What a YcgL domain asks of an antibody

A glutamate on a short helix sat in the middle of this site, within reach of both antibody chains. It belonged to the YcgL domain-containing protein NCTC12872_00483, from Gammaproteobacteria, and the binder was an antibody Fv. All the structures and binding changes that follow were computed, not measured.

The target sequence was: MICAIYRSSKKEGMYLYIEKKEDFSSLPEELLNSFGKPQFAMLFNLKGEKQLRIASNDEVLNTIKQQGFYLQVPPLPENLLNSLK

The starting design was: VH: EVQLLESGPELVRLGASVKVSCKASGYSFTENIMYWVKQSHGKSLEWIGYILAKYDLISYNQKFKGKATLTVDKSSSTAFMHLNSLTSEDSAVYYCARSTVSLKGGRLDMYWGQGTSVTVSS VL: DIVMTQAAPSVPVTPGESVSISCRSSKSVLTSNGYYSLYWFLQRPGQSPQLLIYRGSKRASGVPDRFSGSGSGTAFTLRISKVEAEDVGVYYCMQASDDERTFGGGTKLDVK

Here is the predicted structure of the unmutated complex.
């Protein structure tokens, strides 16, 4: 699965992972409103060689399959950026 | 089975504070959204705010900023609403409600507590 | 602020008939995701509110097919086909298109 990753416009260091770019239909309005306008960051291959640092690729993949999104709430914002690179 | 049990009726003095509790059972407390809603007698509903405990996300209706404070205790699956500086305009029934956090493959499911009556006396 | 207006405070109906309840917003409630952030609730006498419709036209879990929502822009309708005695109560629309959530004043369904 290639997921689309978005930055929150309201909560620094918060990221949203969804399966299809620009398809936010699985999120309730409360979550979207708290997240703010999604700012596209990148596409990421959850079955590729590169691994997320904050959570396992399989955890993120299974969560997206199950609920339609994965929401990452940071302990520190820079940790997410490091895990993507 | 999903249950939201709110604390009992409150009779409080002008200028005091009150804390209403909403104890949840029958679902994963942190995997859902908890709302607070006010209803003055014979009037419409007013949204106060909501909390997504898993993500520590809290949102308030601007009208209630400074009046209401929403918190949770994850270990007891209990949500709290604190109202300060009470006036007669704060006399109302206060509901907690929960909804699902994901709409994938399903419909929104929403369950409401029985309501807590708060009466502010002079 | 988005004001929600339910022009009719009460609507009479005979069981088995159909009825429509109207709601109008002062501004569009269309979200950037292309759906209307418009909800309908029922509050039966002495009971807590119950969600009926979200996103303008989607029925909440457990809500019978006789309840349907429609509308666009600033004008929305809840239709109740084949009204039953249990449908008595006050119906509220609500919008949540921004960080605000505002309710209409309510419409009492007067089942005779």
């Amino acid at each position: 699965m290639i997921c689309a990753i978005y930055r929150s416009s309201k909560k620094e260091g918060m990221y949203l992972y969804i399966e299809k770019k620009e398809d936010f239909s699985s999120l309730p309005e409360e979550l979207l409103n708290s997240f703010g306008k999604p700012q596209f960051a990148m596409l990421f291959n959850l079955k590729g060689e590169k691994q997320l640092r904050i959570a396992s690729n399989d955890e993120v993949l299974n969560t997206i399959k199950q609920q339609g999104f994965y929401l990452q709430v940071p302990p520190l914002p820079e940790n997410l950026l490091n895990s993507l690179k | 089975e999903v249950q939201l049990l709110e604390s009992g009726p409150e009779l409080v003095r002008l200028g005091a504070s009150v804390k209403v509790s909403c104890k949840a059972s029958g679902y994963s407390f942190t995997e859902n959204i908890m709302y607070w809603v006010k209803q003055s007698h014979g009037k419409s509903l007013e949204w106060i705010g909501y909390i997504l405990a898993k993500y520590d996300l809290i949102s308030y209706n601007q009208k209630f900023k400074g009046k209401a404070t929403l918190t949770v205790d994850k270990s007891s699956s209990t949500a709290f609403m604190h109202l300060n500086s009470l006036t007669s305009e704060d006399s109302a029934v206060y509901y907690c409600a929960r909804s699902t956090v994901s709409l994938k493959g399903g419909r929104l499911d929403m369950y409401w507590g029985q309501g807590t009556s708060v009466t502010v006396s002079s | 602020d988005i004001v929600m207006t339910q022009a009719a405070p009460s609507v009479p109906v005979t069981p088995g008939e159909s009825v429509s309840i109207s709601c109008r917003s002062s501004k569009s409630v269309l979200t950037s995701n292309g759906y209307y952030s418009l909800y309908w609730f029922l509050q039966r006498p002495g009971q807590s509110p119950q969600l009926l419709i979200y996103r303008g036209s989607k029925r909440a879990s457990g809500v019978p097919d006789r309840f349907s929502g429609s509308g666009s822009g600033t004008a929305f309708t809840l239709r109740i086909s084949k009204v039953e005695a249990e449908d008595v109560g006050v119906y509220y629309c609500m919008q949540a298109s921004d960080d605000e959530r505002t309710f209409g004043g309510g419409t009492k369904l007067d089942v005779k």

Numbering runs sequentially along each chain, with no antibody scheme applied. That glutamate, the target's Glu30, began among heavy-chain Ile33, Tyr35 and Tyr50 and light-chain Arg101.

1. Under the light-chain R101Y variant, predicted interaction with the target was disfavoured. Arg101, in CDR-L3, had lain against the target's Glu30 and formed a salt bridge with it. Tyrosine traded both for a hydrogen bond to the target's Asn33, which probably left the acid short of a partner.

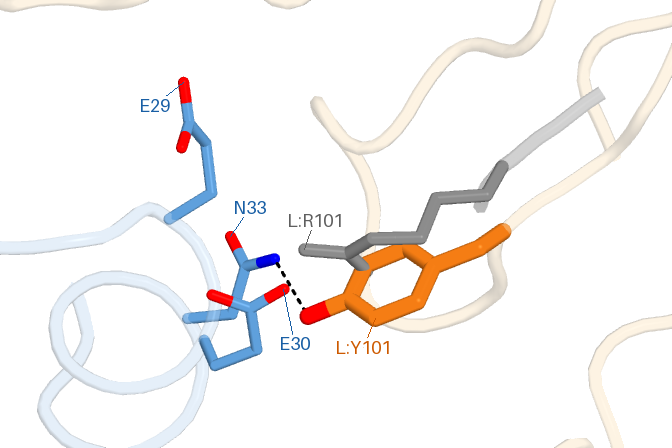
Light-chain R101Y beside target Glu29, Glu30 and Asn33, with the old side chain gray, the new one orange and target residues blue. These views use one predicted model apiece and draw its polar contacts as dashes; the discussion ignores those that don't recur across predictions.

2. With the starting design as the baseline, heavy-chain L57G with light-chain D99N lowered predicted affinity. In CDR-H2, Leu57 had rested on the target's Lys11, while glycine held no lasting contact. In CDR-L3, position 99 exchanged a salt bridge with the target's Lys10 for a hydrogen bond to its Asn33. Either substitution could have been responsible.

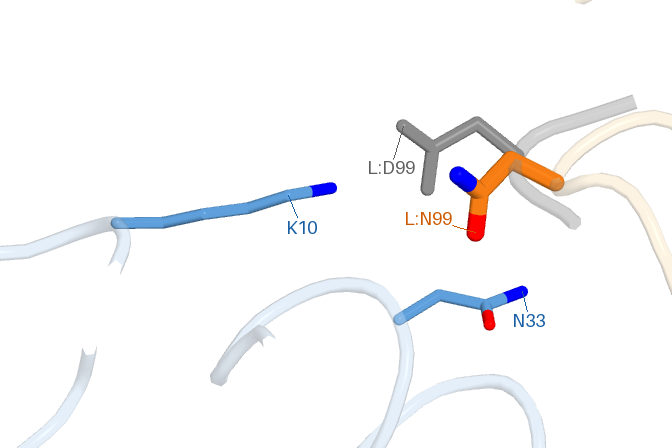
Light-chain D99N near target Lys10 and Asn33.

3. Light-chain A96V with D99G, set against the target, gave essentially no change in predicted affinity. Valine, like alanine, only grazed the target's Glu29 and Asn33. Glycine gave up the bridge to Lys10, while light-chain Tyr35 gained a hydrogen bond to Glu29. The bridge therefore seemed dispensable, or at least replaceable.

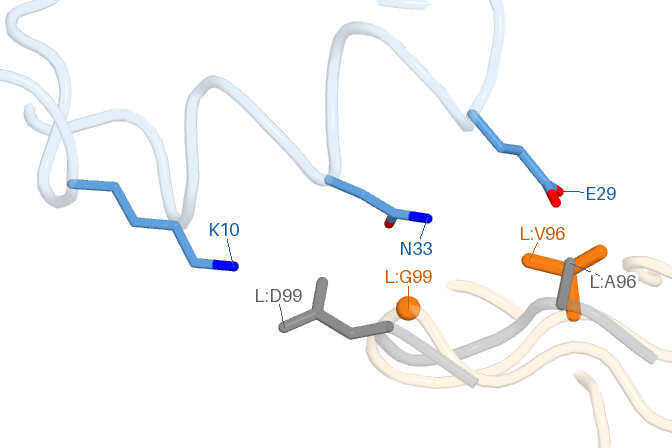
Light-chain A96V and D99G with target Lys10, Glu29 and Asn33.

4. Consider heavy-chain L57I. Relative to the starting design, modelled affinity was neither raised nor lowered. The contact moved from the target's Lys11 to Met14, on a strand, and one aliphatic side chain apparently served as well as the other.

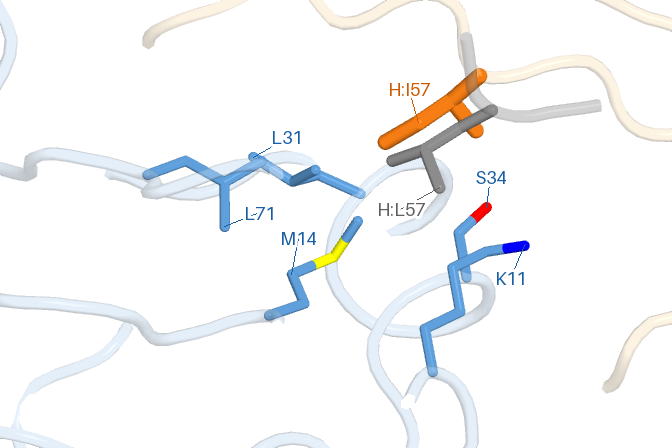
Heavy-chain L57I among target Lys11, Met14, Leu31, Ser34 and Leu71.

5. For light-chain Y35S with Y36F, the predicted verdict was an equivalent binder. In CDR-L1, Tyr35 had merely brushed the target's Glu29, and serine fell out of reach. Position 36 had no steady contact with either ring, so there was probably little to lose.

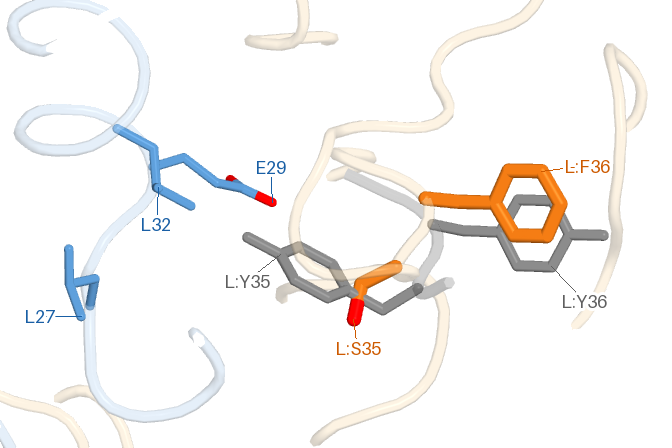
Light-chain Y35S and Y36F with target Leu27, Glu29 and Leu32.

6. Here's what heavy-chain L57F with L103S did: it sharply lowered predicted affinity. Leu57 had touched the target's Lys11, and Leu103, in CDR-H3, had lain against its Ser26 with a backbone hydrogen bond. The variant could not be placed reliably on the target. A crowded ring or lost leucine packing was plausible, but neither could be checked.

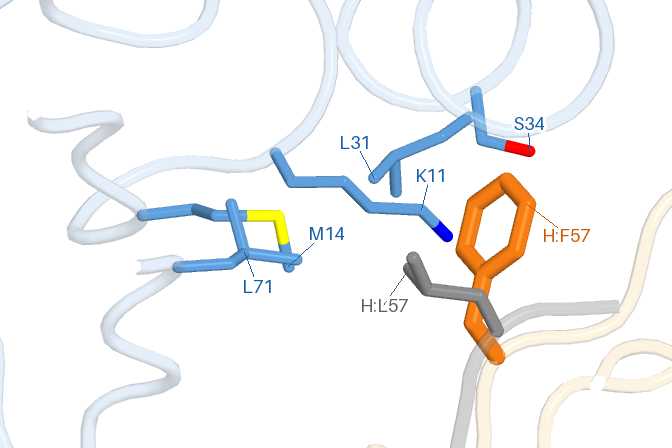
Heavy-chain L57F, laid onto the earlier design's pose, with target Lys11, Met14, Leu31, Ser34 and Leu71.

7. Under heavy-chain Y55L with light-chain S97A, modelled interaction was disfavoured. Leucine in CDR-H2 still met the target's Leu71 and Val73, and position 97 lost only a glancing touch on its Asn33. Elsewhere, heavy-chain Ile33 left the target's Pro28, and light-chain Asp98 and Asp99 lost their bonds to Asn33 and Lys10. The cost may have been spread across the interface.

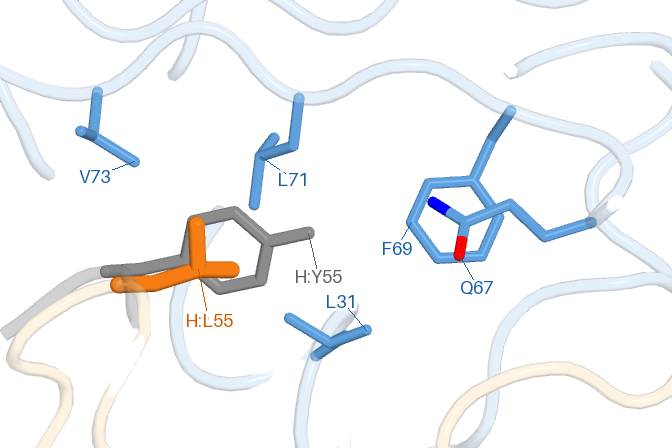
Heavy-chain Y55L with target Leu31, Gln67, Phe69, Leu71 and Val73.

8. With the starting design still the baseline, heavy-chain Y50R with K104Q greatly lowered expected affinity. Tyr50, in CDR-H2, had pressed against the target's Glu30 and hydrogen-bonded to its backbone. Lys104, in CDR-H3, had stretched along the target from Lys65 to Gly68. Both well-connected residues changed at once, and no trustworthy complex emerged to show which mattered more.

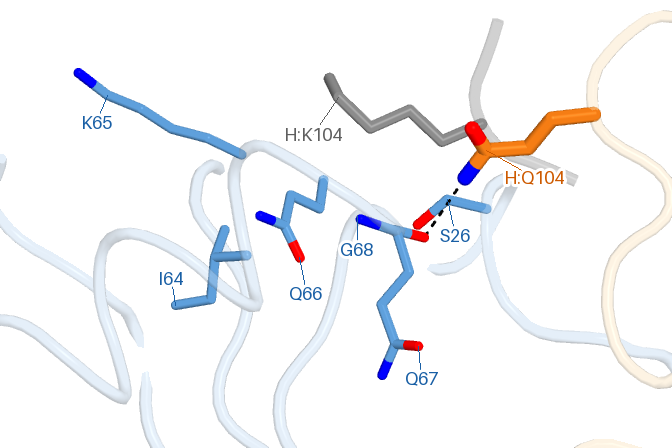
Heavy-chain K104Q with target Ser26 and Ile64 through Gly68.

9. Heavy-chain S102H with L103H brought a loss in predicted affinity. These CDR-H3 residues had hydrogen-bonded to the target's backbone at Gln67 and Ser26, respectively. His102 moved onto the target's Pro28, His103 only skimmed Gln66 and Gln67, and both bonds vanished. The rings seemed to reseat the loop, and a new salt bridge from heavy-chain Lys104 to the target's Glu19 did not compensate.

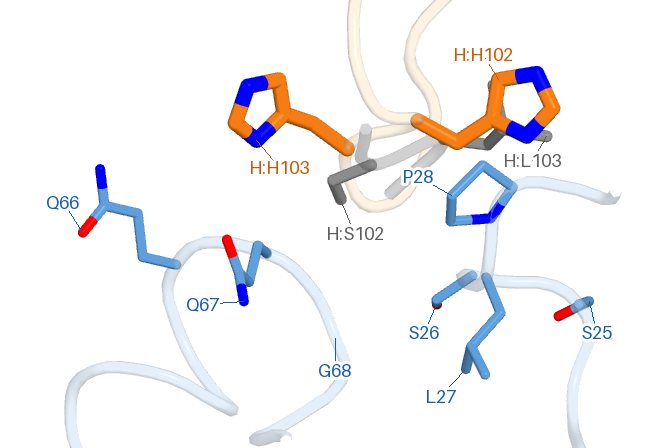
Heavy-chain S102H and L103H with target Ser25 through Pro28 and Gln66 through Gly68.

10. Consider heavy-chain Y50W with L52R. Predicted affinity fell far below that of the starting design. Tyr50 had held the backbone of the target's Glu30, and Leu52 had met its Leu31. No reliable arrangement was found for the variant. Losing the hydroxyl, adding bulk or putting a charge against a leucine might each have hurt.

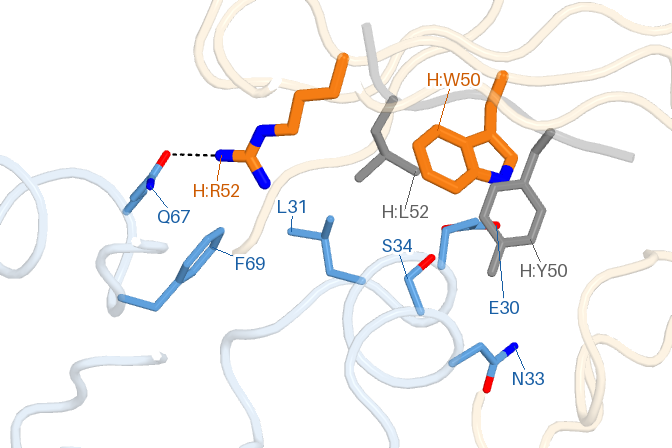
Heavy-chain Y50W and L52R with target Glu30, Leu31, Asn33, Ser34, Gln67 and Phe69.

11. For heavy-chain I33L with light-chain Y39P, the predicted verdict was an impaired binder. Leucine in CDR-H1 kept isoleucine's contacts with the target's Pro28 and Glu30, and position 39 lost only a faint touch on Glu29. The contacts did not explain the drop, although proline can disturb a backbone.

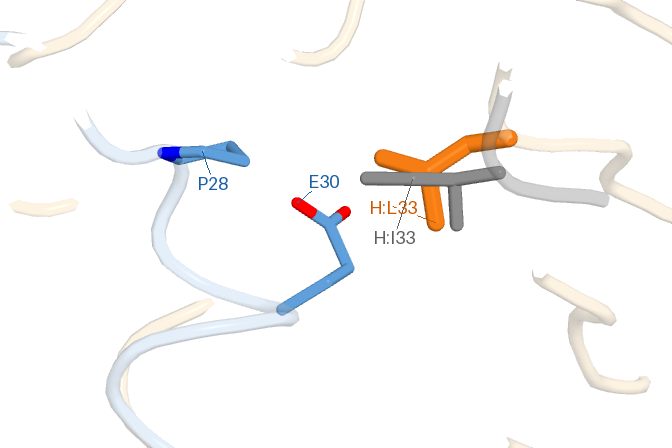
Heavy-chain I33L against target Pro28 and Glu30.

12. Here's what heavy-chain Y35R did: it raised predicted affinity. In CDR-H1, tyrosine had touched the target's Glu30 and given it a hydrogen bond. Arginine formed a salt bridge instead, and matching the acid with a positive charge was the likely benefit. This lone substitution was carried forward, making a new best design so far.

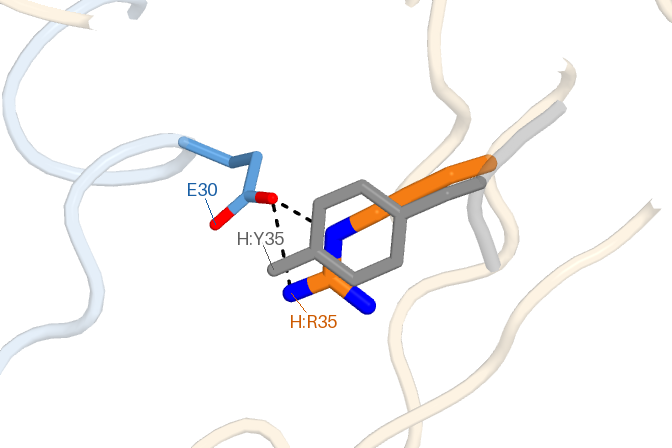
Heavy-chain Y35R beside target Glu30.

13. Under heavy-chain D56G with L57I, modelled interaction was favoured over the best design so far. Position 56 had no steady target contact before or after. Leu57 had by then been touching the target's Lys11 and Met14, whereas isoleucine met Met14 and Ser34. Since L57I alone had been neutral earlier, glycine may have helped CDR-H2 settle, but it was never tested separately. Both substitutions were kept.

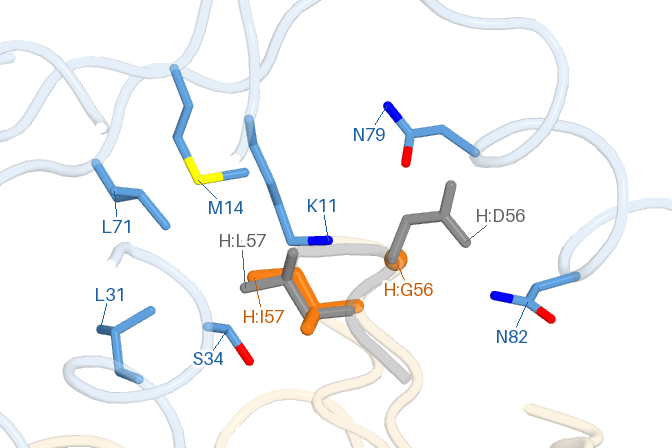
Heavy-chain D56G and L57I with target Lys11, Met14, Leu31, Ser34, Leu71, Asn79 and Asn82.

14. With the best design so far as the baseline, light-chain D99S with R101H left predicted affinity about level. Serine dropped the bridge to the target's Lys10, which again looked optional. In this background Arg101 touched the target's Glu30 without a salt bridge and hydrogen-bonded to Asn33, and histidine did both. Unlike in the first variant, heavy-chain Arg35 was there to pair with the acid, which perhaps eased the exchange. Neither substitution was kept.

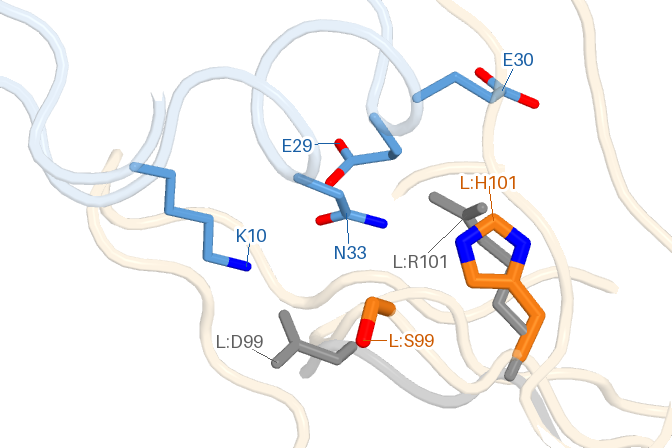
Light-chain D99S and R101H with target Lys10, Glu29, Glu30 and Asn33.

15. Heavy-chain I57L with light-chain S37Y gave no real change in expected affinity against the best design so far. Leucine kept the target's Ser34 and swapped Met14 for Lys11. In CDR-L1, tyrosine lost serine's hydrogen bond to the target's Glu29 but lay against both Glu29 and Leu32. The trades appeared to balance, and the pair was left behind.

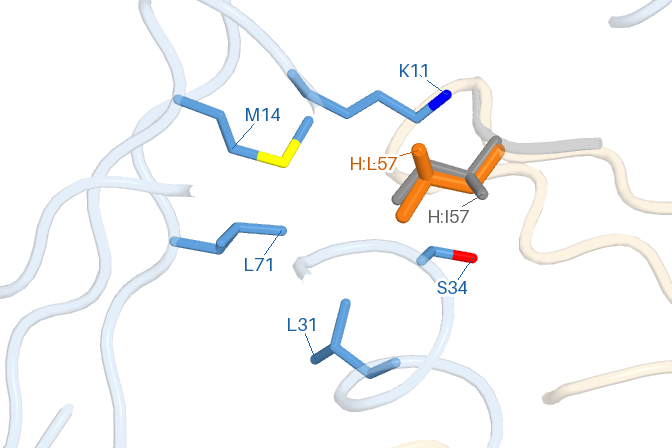
Heavy-chain I57L with target Lys11, Met14, Leu31, Ser34 and Leu71.

16. Consider heavy-chain G106R with light-chain Y39N. Relative to the best design so far, predicted affinity was raised. Position 106, in CDR-H3, had no steady target contact either way. Tyr39 had by then been hydrogen-bonding to the target's Glu29, which asparagine hardly reached, and light-chain Arg55 lost its bridge to that acid too. Meanwhile, light-chain Ala96 closed on Glu29 and light-chain Ser32 met the target's Lys37. These contacts offered no clear explanation, and both substitutions were carried forward.

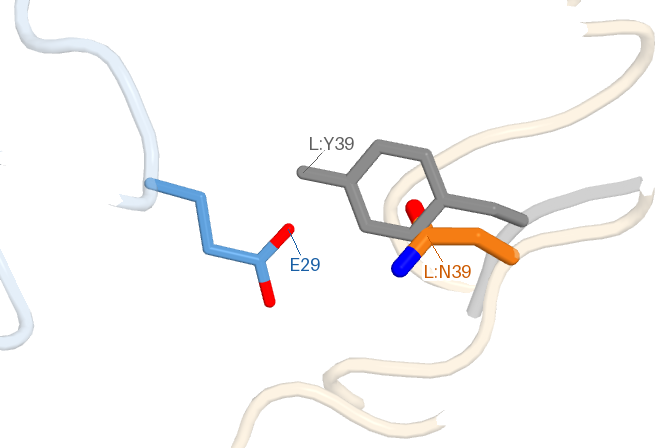
Light-chain Y39N near target Glu29.

17. For heavy-chain I57K, the predicted verdict was a severely impaired binder compared with the best design so far. Isoleucine had nestled against the target's Met14 and Ser34, while lysine only brushed Ser34. The antibody shifted, and heavy-chain Tyr50 lost its hydrogen bonds to the target's Glu30 backbone and Ser34. A charge was probably unwelcome on this largely nonpolar patch.

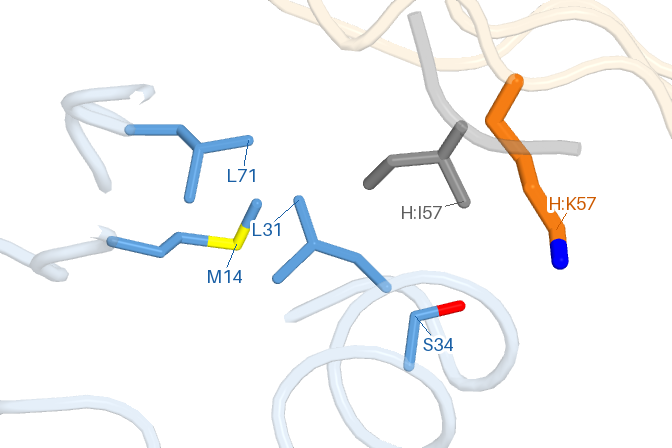
Heavy-chain I57K with target Met14, Leu31, Ser34 and Leu71.

The best design overall was variant 16, carrying heavy-chain Y35R, D56G, L57I and G106R with light-chain Y39N. It was predicted to bind far better than the start, with a confidently modelled interface.

Its sequence was: VH: EVQLLESGPELVRLGASVKVSCKASGYSFTENIMRWVKQSHGKSLEWIGYILAKYGIISYNQKFKGKATLTVDKSSSTAFMHLNSLTSEDSAVYYCARSTVSLKGRRLDMYWGQGTSVTVSS VL: DIVMTQAAPSVPVTPGESVSISCRSSKSVLTSNGYYSLNWFLQRPGQSPQLLIYRGSKRASGVPDRFSGSGSGTAFTLRISKVEAEDVGVYYCMQASDDERTFGGGTKLDVK

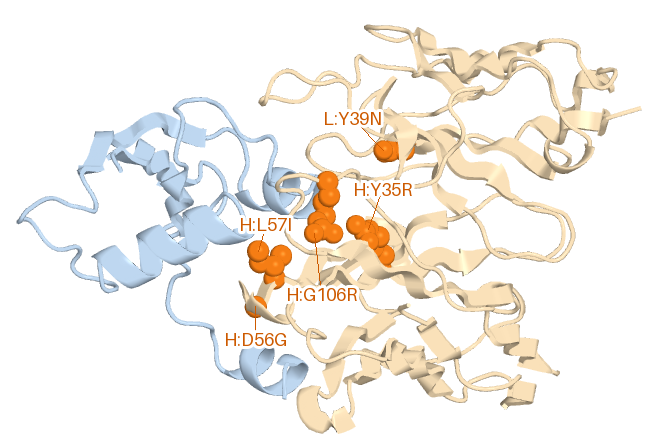
The whole final complex, with the target pale blue, the binder pale orange and side chains that differ from the start as orange spheres.

So what did this target want? The predictions favoured positive charge at its Glu30, above all from heavy-chain Arg35, with light-chain Arg101 also bridging to it in the final model. At that light-chain position, histidine was tolerated once Arg35 was present, whereas tyrosine had been costly without it. Near the target's Met14, they favoured isoleucine or leucine at heavy-chain 57, and strongly disfavoured lysine.

They also favoured leaving the other heavy-chain anchors alone, though these were changed only in paired substitutions. Those were Tyr50 on the target's Glu30 backbone, nonpolar Ile33, Leu52 and Tyr55 against its Pro28, Leu31, Leu71 and Val73, and Ser102, Leu103 and Lys104 across Ser26 and the Gln67 region. Heavy-chain Gly56 and Arg106 and light-chain Asn39 came with predicted gains but earned no individual credit, and the bridge to the target's Lys10 was negotiable. The changes to avoid, on these predictions, were those that brought charge to the nonpolar contacts or broke the hydrogen bonds to the target's backbone.